The target is a bacterial ubiquitin-like domain-containing protein, of which the sequence shown may be a single domain. Its binding site spans strands bearing T15, L17, P22, I53, V77 and T81, the loops at D19–G20 and D56–K60, and a glycine-rich stretch leading to H89. All structures and outcomes here are computed by a model; none is measured.

Target sequence: MNQHQHDSQNKMHLTILVDGIPKEEDFVSNLKVEEVIKMLLPPGEKQNWEKYILSDRENKLDTSKSLEDNGVKENDVLSLTQKDGGGGHLDF

Starting nanobody (VHH): EVQLVESGGGLVQPGGSLRLSCAASGVTFSTYLMGWFRQAPGKGREFVATHYRSGNGYRTNYADSVKGRFTISRDNAGNSVYLQMNSLRAEDTAVYYCLFIPYGVDPSDKLYLYWGQGTQVTVSS

The two are predicted to dock like this:
């Protein structure tokens, strides 16, 4: 078995909790977080992607950066949540 | 600061049962989700079960591998989640991690997912 390195050419395996339901998917490592959010939303909600936060334990991910540029690693668990009422003003 | 403390792990024979507990302290917000993931040696964290707010109530979700054997429940009066594990098998051997996600979090608190330190479950004859 070869030693693996995650780079911009590889996919990473992630678990993303969407409404408490795990969605296990492979994502291209250099895919922008904005696009990841859009992929996770139903068609009628994709235009509202800015209302959502993709988070790991300590961080709200920067939607203008890729998964790898946000420091996301193979087998990480992330959560897709709507911004709270106060945090909805992060739409600020 | 929110902290999660798991308990109830141990060594058990195949076919046996264990009940895991996770107590969340320092919680000042509504809880959106509590749940369990597990990690066997050399593997990534695997989803086990979630108990989460959906609309006006709560829902549960289970990994296919544990359906019918594991039951997640939550203490309505406290910030505790439980995992009743029946008909245990060798493949259930792992460190079990409690997960907590707040709902309506005060922006000043900043953490978005909380993990416990884990409790070891070993199923061996």
């Amino acid at each position: 078995m070869n030693q693996h390195q995650h780079d911009s050419q590889n996919k990473m395996h992630l678990t993303i909790l969407v409404d408490g339901i795990p969605k296990e998917e492979d994502f291209v490592s250099n895919l922008k977080v904005e696009e990841v959010i859009k992929m996770l939303l139903p068609p009628g909600e994709k235009q509202n992607w800015e209302k959502y936060i993709l988070s790991d334990r300590e961080n709200k991910l920067d939607t203008s950066k890729s998964l790898e540029d946000n420091g996301v690693k193979e087998n990480d668990v992330l959560s897709l949540t709507q911004k709270d009422g106060g945090g909805g003003h992060l739409d600020f | 600061e929110v902290q999660l403390v798991e308990s109830g792990g141990g060594l058990v024979q195949p076919g046996g049962s264990l009940r895991l507990s996770c107590a969340a302290s320092g919680v000042t917000f509504s809880t959106y989700l509590m749940g369990w993931f597990r990690q066997a040696p050399g593997k990534g964290r695997e989803f086990v079960a979630t108990h989460y707010r959906s609309g006006n109530g709560y829902r549960t979700n289970y990994a296919d591998s544990v359906k019918g054997r594991f039951t997640i429940s939550r203490d309505n009066a406290g910030n505790s989640v439980y995992l009743q594990m029946n008909s245990l098998r060798a493949e259930d051997t792992a460190v079990y991690y409690c997960l907590f996600i707040p709902y309506g979090v005060d922006p000043s608190d900043k953490l978005y997912l909380y993990w416990g330190q884990g409790t070891q479950v070993t199923v061996s004859s």

Numbering is sequential along each chain and follows no antibody scheme. Edited residues always belong to the binder. At the start, the binder's Y32 (CDR1), T50 and Y52 (CDR2) hydrogen-bond to the backbone of the target's D19–G20 loop. Its framework residues F37, F47 and W115 rest mainly on the target's strands, while Y112 and L113 (CDR3) cover target residues S55–N59.

## Trial 1: N56→G

The N56→G variant shows improved predicted binding to the target. Neither residue makes a steady contact from this CDR2 position, but the binder's nearby S54 gains a hydrogen bond to target D19. Glycine allows backbone angles that most residues disfavor, and may let the loop settle more comfortably. The edit is carried forward.

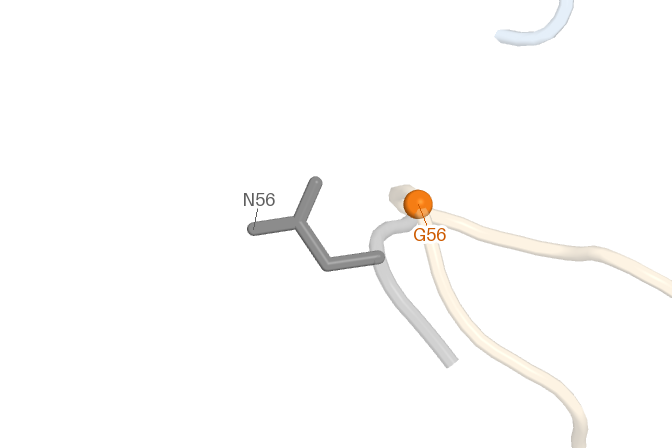
The N56→G site, with no target residue near enough to draw; close-ups show old side chains in gray, new ones in orange and target residues in blue. Dashes in these pictures mark polar contacts in a single prediction; the text goes by what most predictions agree on, which may be fewer bonds.

## Trial 2: Y32→L/K110→S

Once Y32→L/K110→S is in the sequence, predicted affinity is much lower. In CDR1, Y32 hydrogen-bonds to the backbone of target G20 and lies against T81, whereas leucine has no hydroxyl and only grazes T81. In CDR3, serine gives up lysine's faint contact with target E58. The pose shifts and the binder's S54 loses its bond to target D19. The tyrosine seems the larger loss, though the edits are not separated.

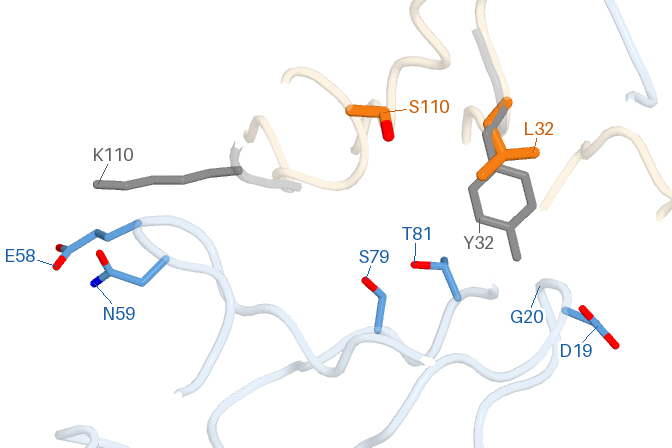
Y32→L/K110→S, with target D19, G20, E58 and T81.

## Trial 3: P102→F/L111→A

Predicted affinity after P102→F/L111→A stands below that of the best design so far. Both edits are in CDR3, where position 102 has no steady contact before or after. Position 111 trades leucine's packing against target I53 for a backbone hydrogen bond to target S55, and the pose shifts. Lost hydrophobic contact or the removal of proline's stiffness could be responsible.

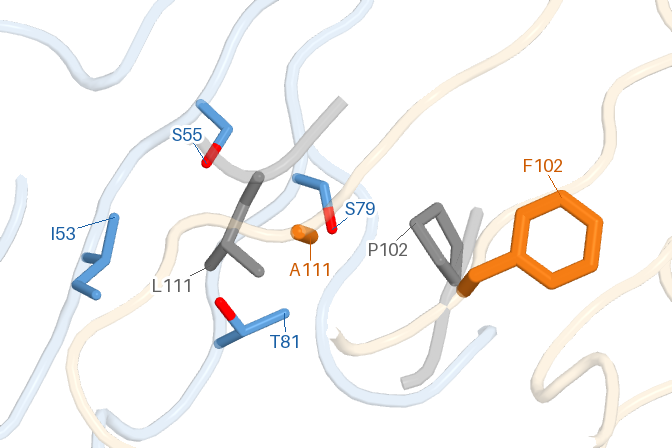
P102→F/L111→A, with target I53, S55, S79 and T81.

## Trial 4: T31→I/V105→A

The T31→I/V105→A variant is predicted to bind the target better. Position 31 in CDR1 makes no steady contact either way, and position 105 in CDR3 merely moves from brushing target G85 to brushing I53 and K83. The binder's F47 gains packing against target L17, but its Y32 and S54 lose their hydrogen bonds. These contacts do not clearly explain the gain. Both edits are kept.

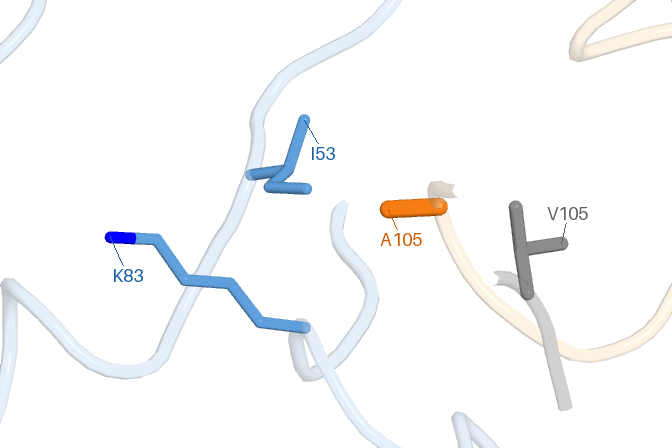
V105→A, with target I53 and K83.

## Trial 5: Y52→I/S54→E

With Y52→I/S54→E in place, expected affinity is far lower. In CDR2, Y52 packs against target D19 and G20 and hydrogen-bonds to the D19 backbone; isoleucine retains only the G20 packing. E54 finds no steady partner, and its negative charge may be unwelcome near target D19. The pose shifts, the binder's Y112 loses its backbone bond to target R57, and the binder's R45 approaches that like-charged arginine.

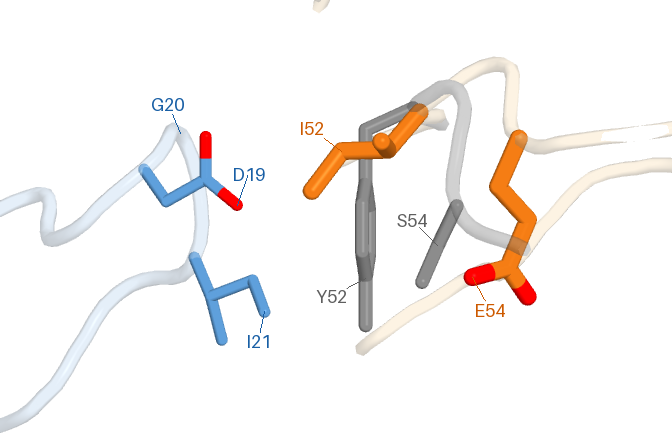
Y52→I/S54→E, with target D19, G20 and I21 and the old binder laid onto the new pose.

## Trial 6: Y32→L/L113→W

Modelled affinity after Y32→L/L113→W falls far below that of the best design so far. The binder adopts a different pose. Position 113 in CDR3 leaves target D56, R57 and V77 for T15, P22 and E24, while position 32 moves from the fringe of target D19, G20, T81 and G87 onto L17 and V77. Tryptophan may be too bulky for the original site, but Y32→L has already accompanied one large drop.

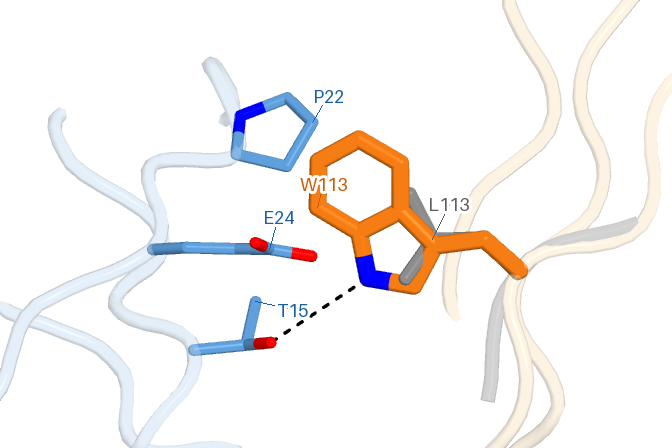
L113→W, with target T15, P22 and E24 and the old binder laid onto the new pose.

## Trial 7: S30→D

The S30→D variant shows essentially unchanged predicted binding. Neither side chain at this CDR1 position steadily contacts the target, so the added charge probably faces solvent. The edit is not kept.

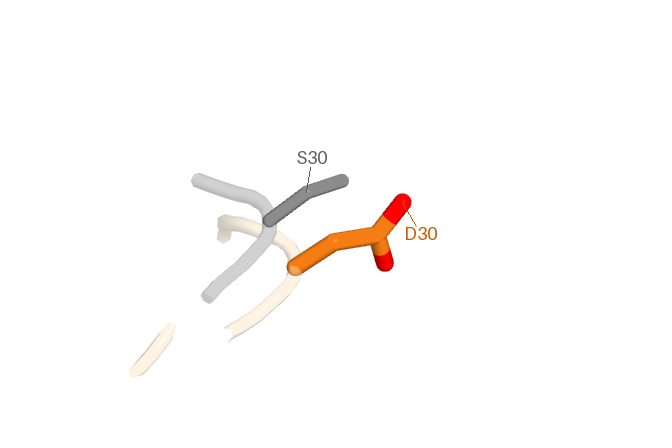
The S30→D site, with no target residue near enough to draw.

## Trial 8: G55→A/G104→R

Once G55→A/G104→R is introduced, computed affinity is lower. In CDR2, alanine loses glycine's light contact with target G87. In CDR3, position 104 leaves the edge of target K83 and G85 and forms a backbone hydrogen bond with target R57. The pose shifts and the binder's F47 comes off target L17. Either the added methyl group or the long, positive arginine may suit the original arrangement poorly.

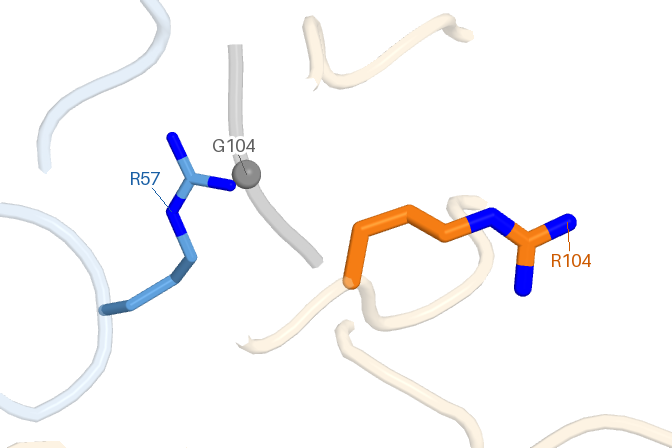
G104→R, with target R57 and the old binder laid onto the new pose.

## Trial 9: R59→S

Predicted affinity after R59→S lies far below that of the best design so far. From CDR2, arginine both hydrogen-bonds to and packs against target H89, and serine appears too short for either role. Farther away, the binder's Y112 loses its backbone bond to target R57 and its packing on E58. Since the edit stands alone, it suggests that R59 helps hold the wider interface in place.

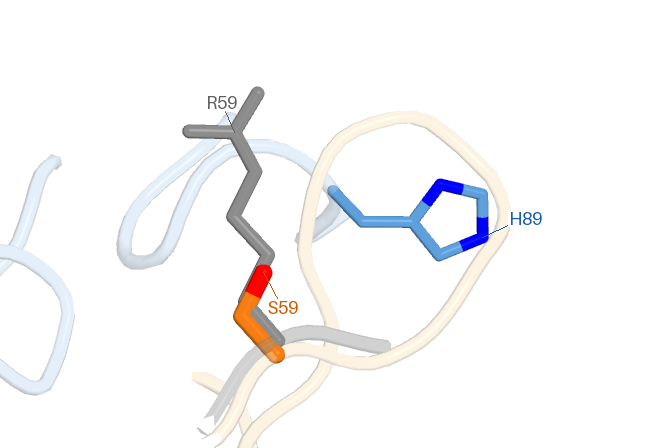
R59→S, with target H89.

## Trial 10: R53→G/L113→V

The R53→G/L113→V variant shows greatly reduced predicted binding. The model cannot place it with confidence, so no new contacts can be read. Beforehand, R53 in CDR2 only skims target G87, while L113 sits against target D56, R57 and V77. The shorter, β-branched valine may fill that space poorly, although the glycine could also loosen CDR2.

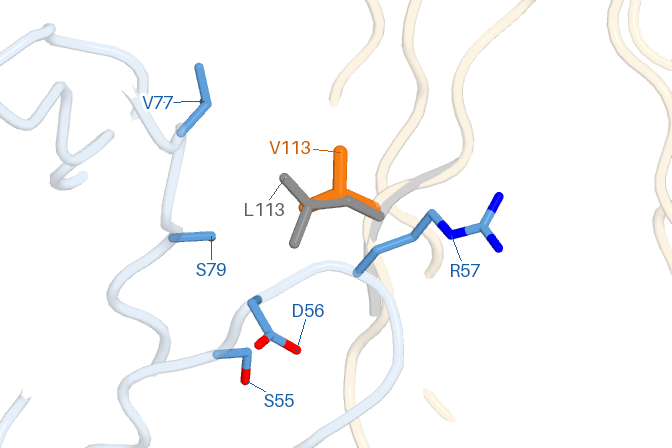
L113→V, with target D56, R57 and V77 and the variant laid onto the earlier design's pose.

## Trial 11: T50→E/L113→V

Once T50→E/L113→V is in the sequence, affinity is expected to be much lower. Again no reliable pose emerges. T50 in CDR2 normally hydrogen-bonds to the backbone of target G20, and glutamate would bring a longer, charged group to that spot. The recurrence of L113→V makes valine a suspect, but it is never tested alone.

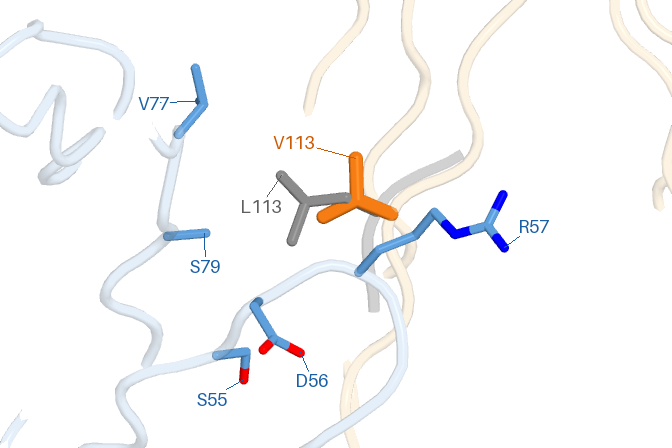
L113→V, with target S55, R57, V77 and S79 and the variant laid onto the earlier design's pose.

## Trial 12: L33→N/Y52→H

Computed affinity after L33→N/Y52→H stands far below that of the best design so far. In CDR1, polar asparagine loses leucine's slight contact with target L17 and G20. Histidine keeps the hydrogen bond to the target's D19 backbone but packs against I21 instead of D19 and G20. The pose shifts, and the binder's L111 leaves target R57 and E58. Preserving that bond is apparently not enough; tyrosine's shape or leucine's hydrophobicity may also matter.

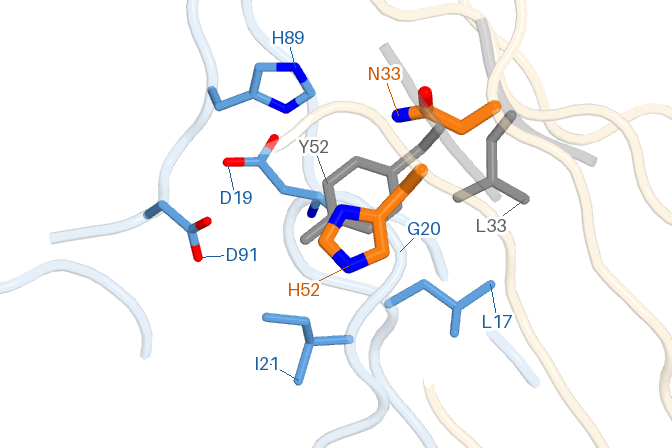
L33→N/Y52→H, with target L17, D19, G20 and I21.

## Trial 13: Y32→A

The Y32→A variant is predicted to bind far more weakly. Tyrosine touches target D19, G20, T81 and G87 only lightly here, and alanine makes no steady contact. Yet the binder's F47 also loses target L17, and its L111 and Y112 lose contacts with target R57. The ring probably helps position the binder, which also fits both trials containing Y32→L.

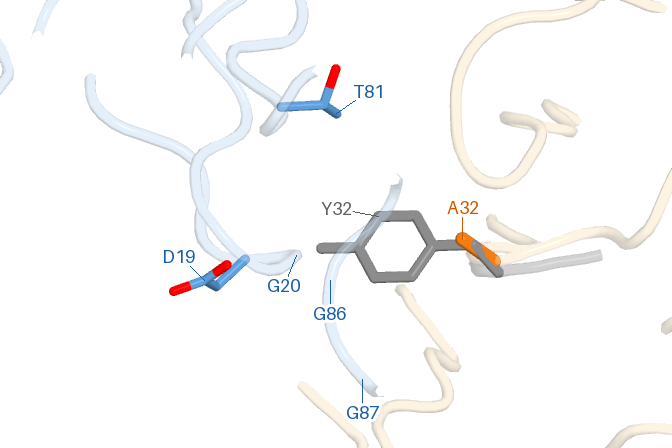
Y32→A, with target D19, G20, T81 and G87.

## Trial 14: Y103→R/L113→F

With Y103→R/L113→F in CDR3, predicted affinity is much lower. Arginine packs against target H89, whereas tyrosine brushes G85 and G86. Phenylalanine keeps leucine's partners and adds target L78 and S79, but the binder's F37 and F47 both lose target L17. The larger ring may lift the framework off that hydrophobic residue, though the arginine could equally be responsible.

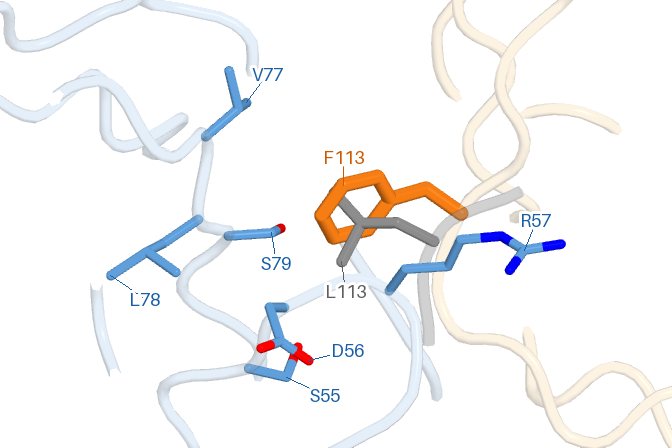
L113→F, with target D56, R57, V77, L78 and S79.

## Trial 15: G57→S/G104→P

Predicted affinity after G57→S/G104→P stands above that of the best design so far. Position 57 in CDR2 has no steady contact in either form. In CDR3, glycine only grazes target K83 and G85, while proline packs against I53, T81 and G85. The binder's Y32 and S54 regain their hydrogen bonds to target G20 and D19. Proline plausibly fills a shallow surface and stiffens the loop, though serine may contribute. Both edits are carried forward.

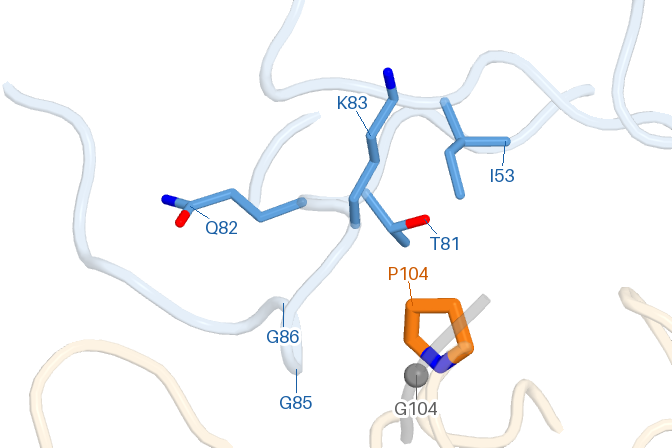
G104→P, with target I53, T81, K83 and G85.

## Trial 16: P104→Y

The P104→Y variant shows reduced predicted binding. Tyrosine makes no steady contact in place of proline's packing against target I53, T81 and G85. The binder's Y103 also comes off target G85, and its R59 stops packing against H89. This single edit suggests that proline's compact, rigid ring suits the position better than a large aromatic one.

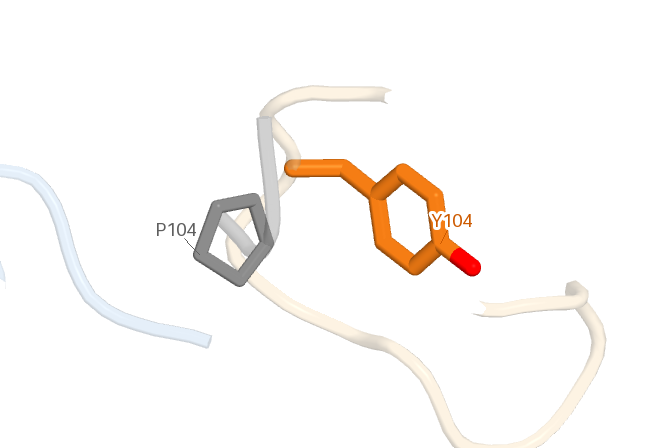
P104→Y, with the old binder laid onto the new pose and no target residue near enough to draw.

## Trial 17: I101→L/P104→Y

Once I101→L/P104→Y is present, modelled affinity is far lower. In CDR3, leucine packs against target S79, which isoleucine only brushes along with L17. Tyrosine now reaches target I53 and K83 but lacks proline's contacts with T81 and G85. The binder's Y32 loses target G20 and T81, and its L33 loses L17. The drop exceeds that of P104→Y alone, suggesting an added cost from leucine in this context.

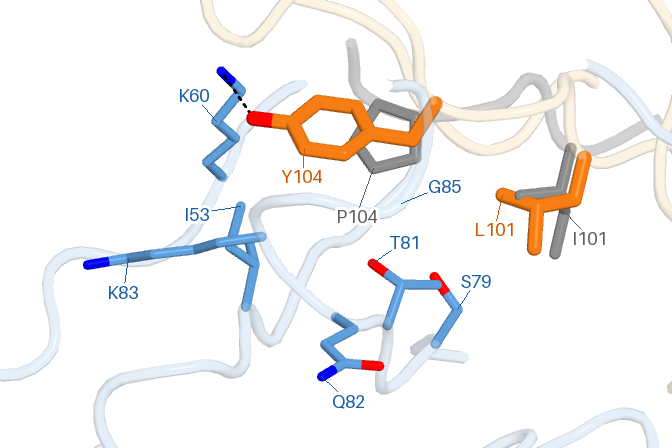
I101→L/P104→Y, with target I53, S79, T81, K83 and G85.

## The final design and the target's preferences

The best design overall comes from trial 15 and carries T31→I/N56→G/G57→S/G104→P/V105→A. It is predicted to bind far better than the starting nanobody, and its interface is modelled with confidence.

Final sequence: EVQLVESGGGLVQPGGSLRLSCAASGVTFSIYLMGWFRQAPGKGREFVATHYRSGGSYRTNYADSVKGRFTISRDNAGNSVYLQMNSLRAEDTAVYYCLFIPYPADPSDKLYLYWGQGTQVTVSS

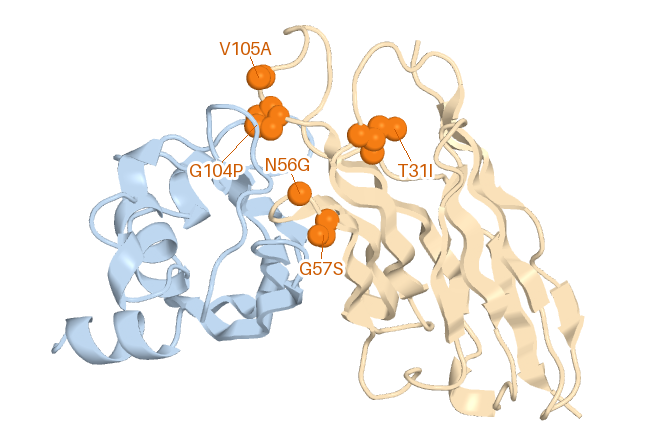
The final complex, with the target in pale blue, the binder in pale orange and side chains that differ from the start as orange spheres.

The predictions favor a binder that covers the target's strands with hydrophobic side chains and meets its loops with hydrogen bonds. The binder's L33, F37, F47 and W115 together cover target T15, L17, P22 and V77. Its Y32, T50 and Y52 bond to the target's D19–G20 backbone, with small, polar S54 reaching the D19 side chain and long R59 reaching H89. In CDR3, L111, Y112 and L113 hold the target's loop around R57, and compact P104 rests on target I53, T81 and G85. Flexible glycine is favored at binder position 56.

Single edits argue against shortening the binder's Y32 or R59, or replacing P104 with tyrosine. Paired edits, less conclusively, argue against replacing Y52, placing acidic residues at 50 or 54, or making L113 smaller or larger. The predictions favor side chains that fit the established pose over those that add local contacts while displacing the rest of the interface.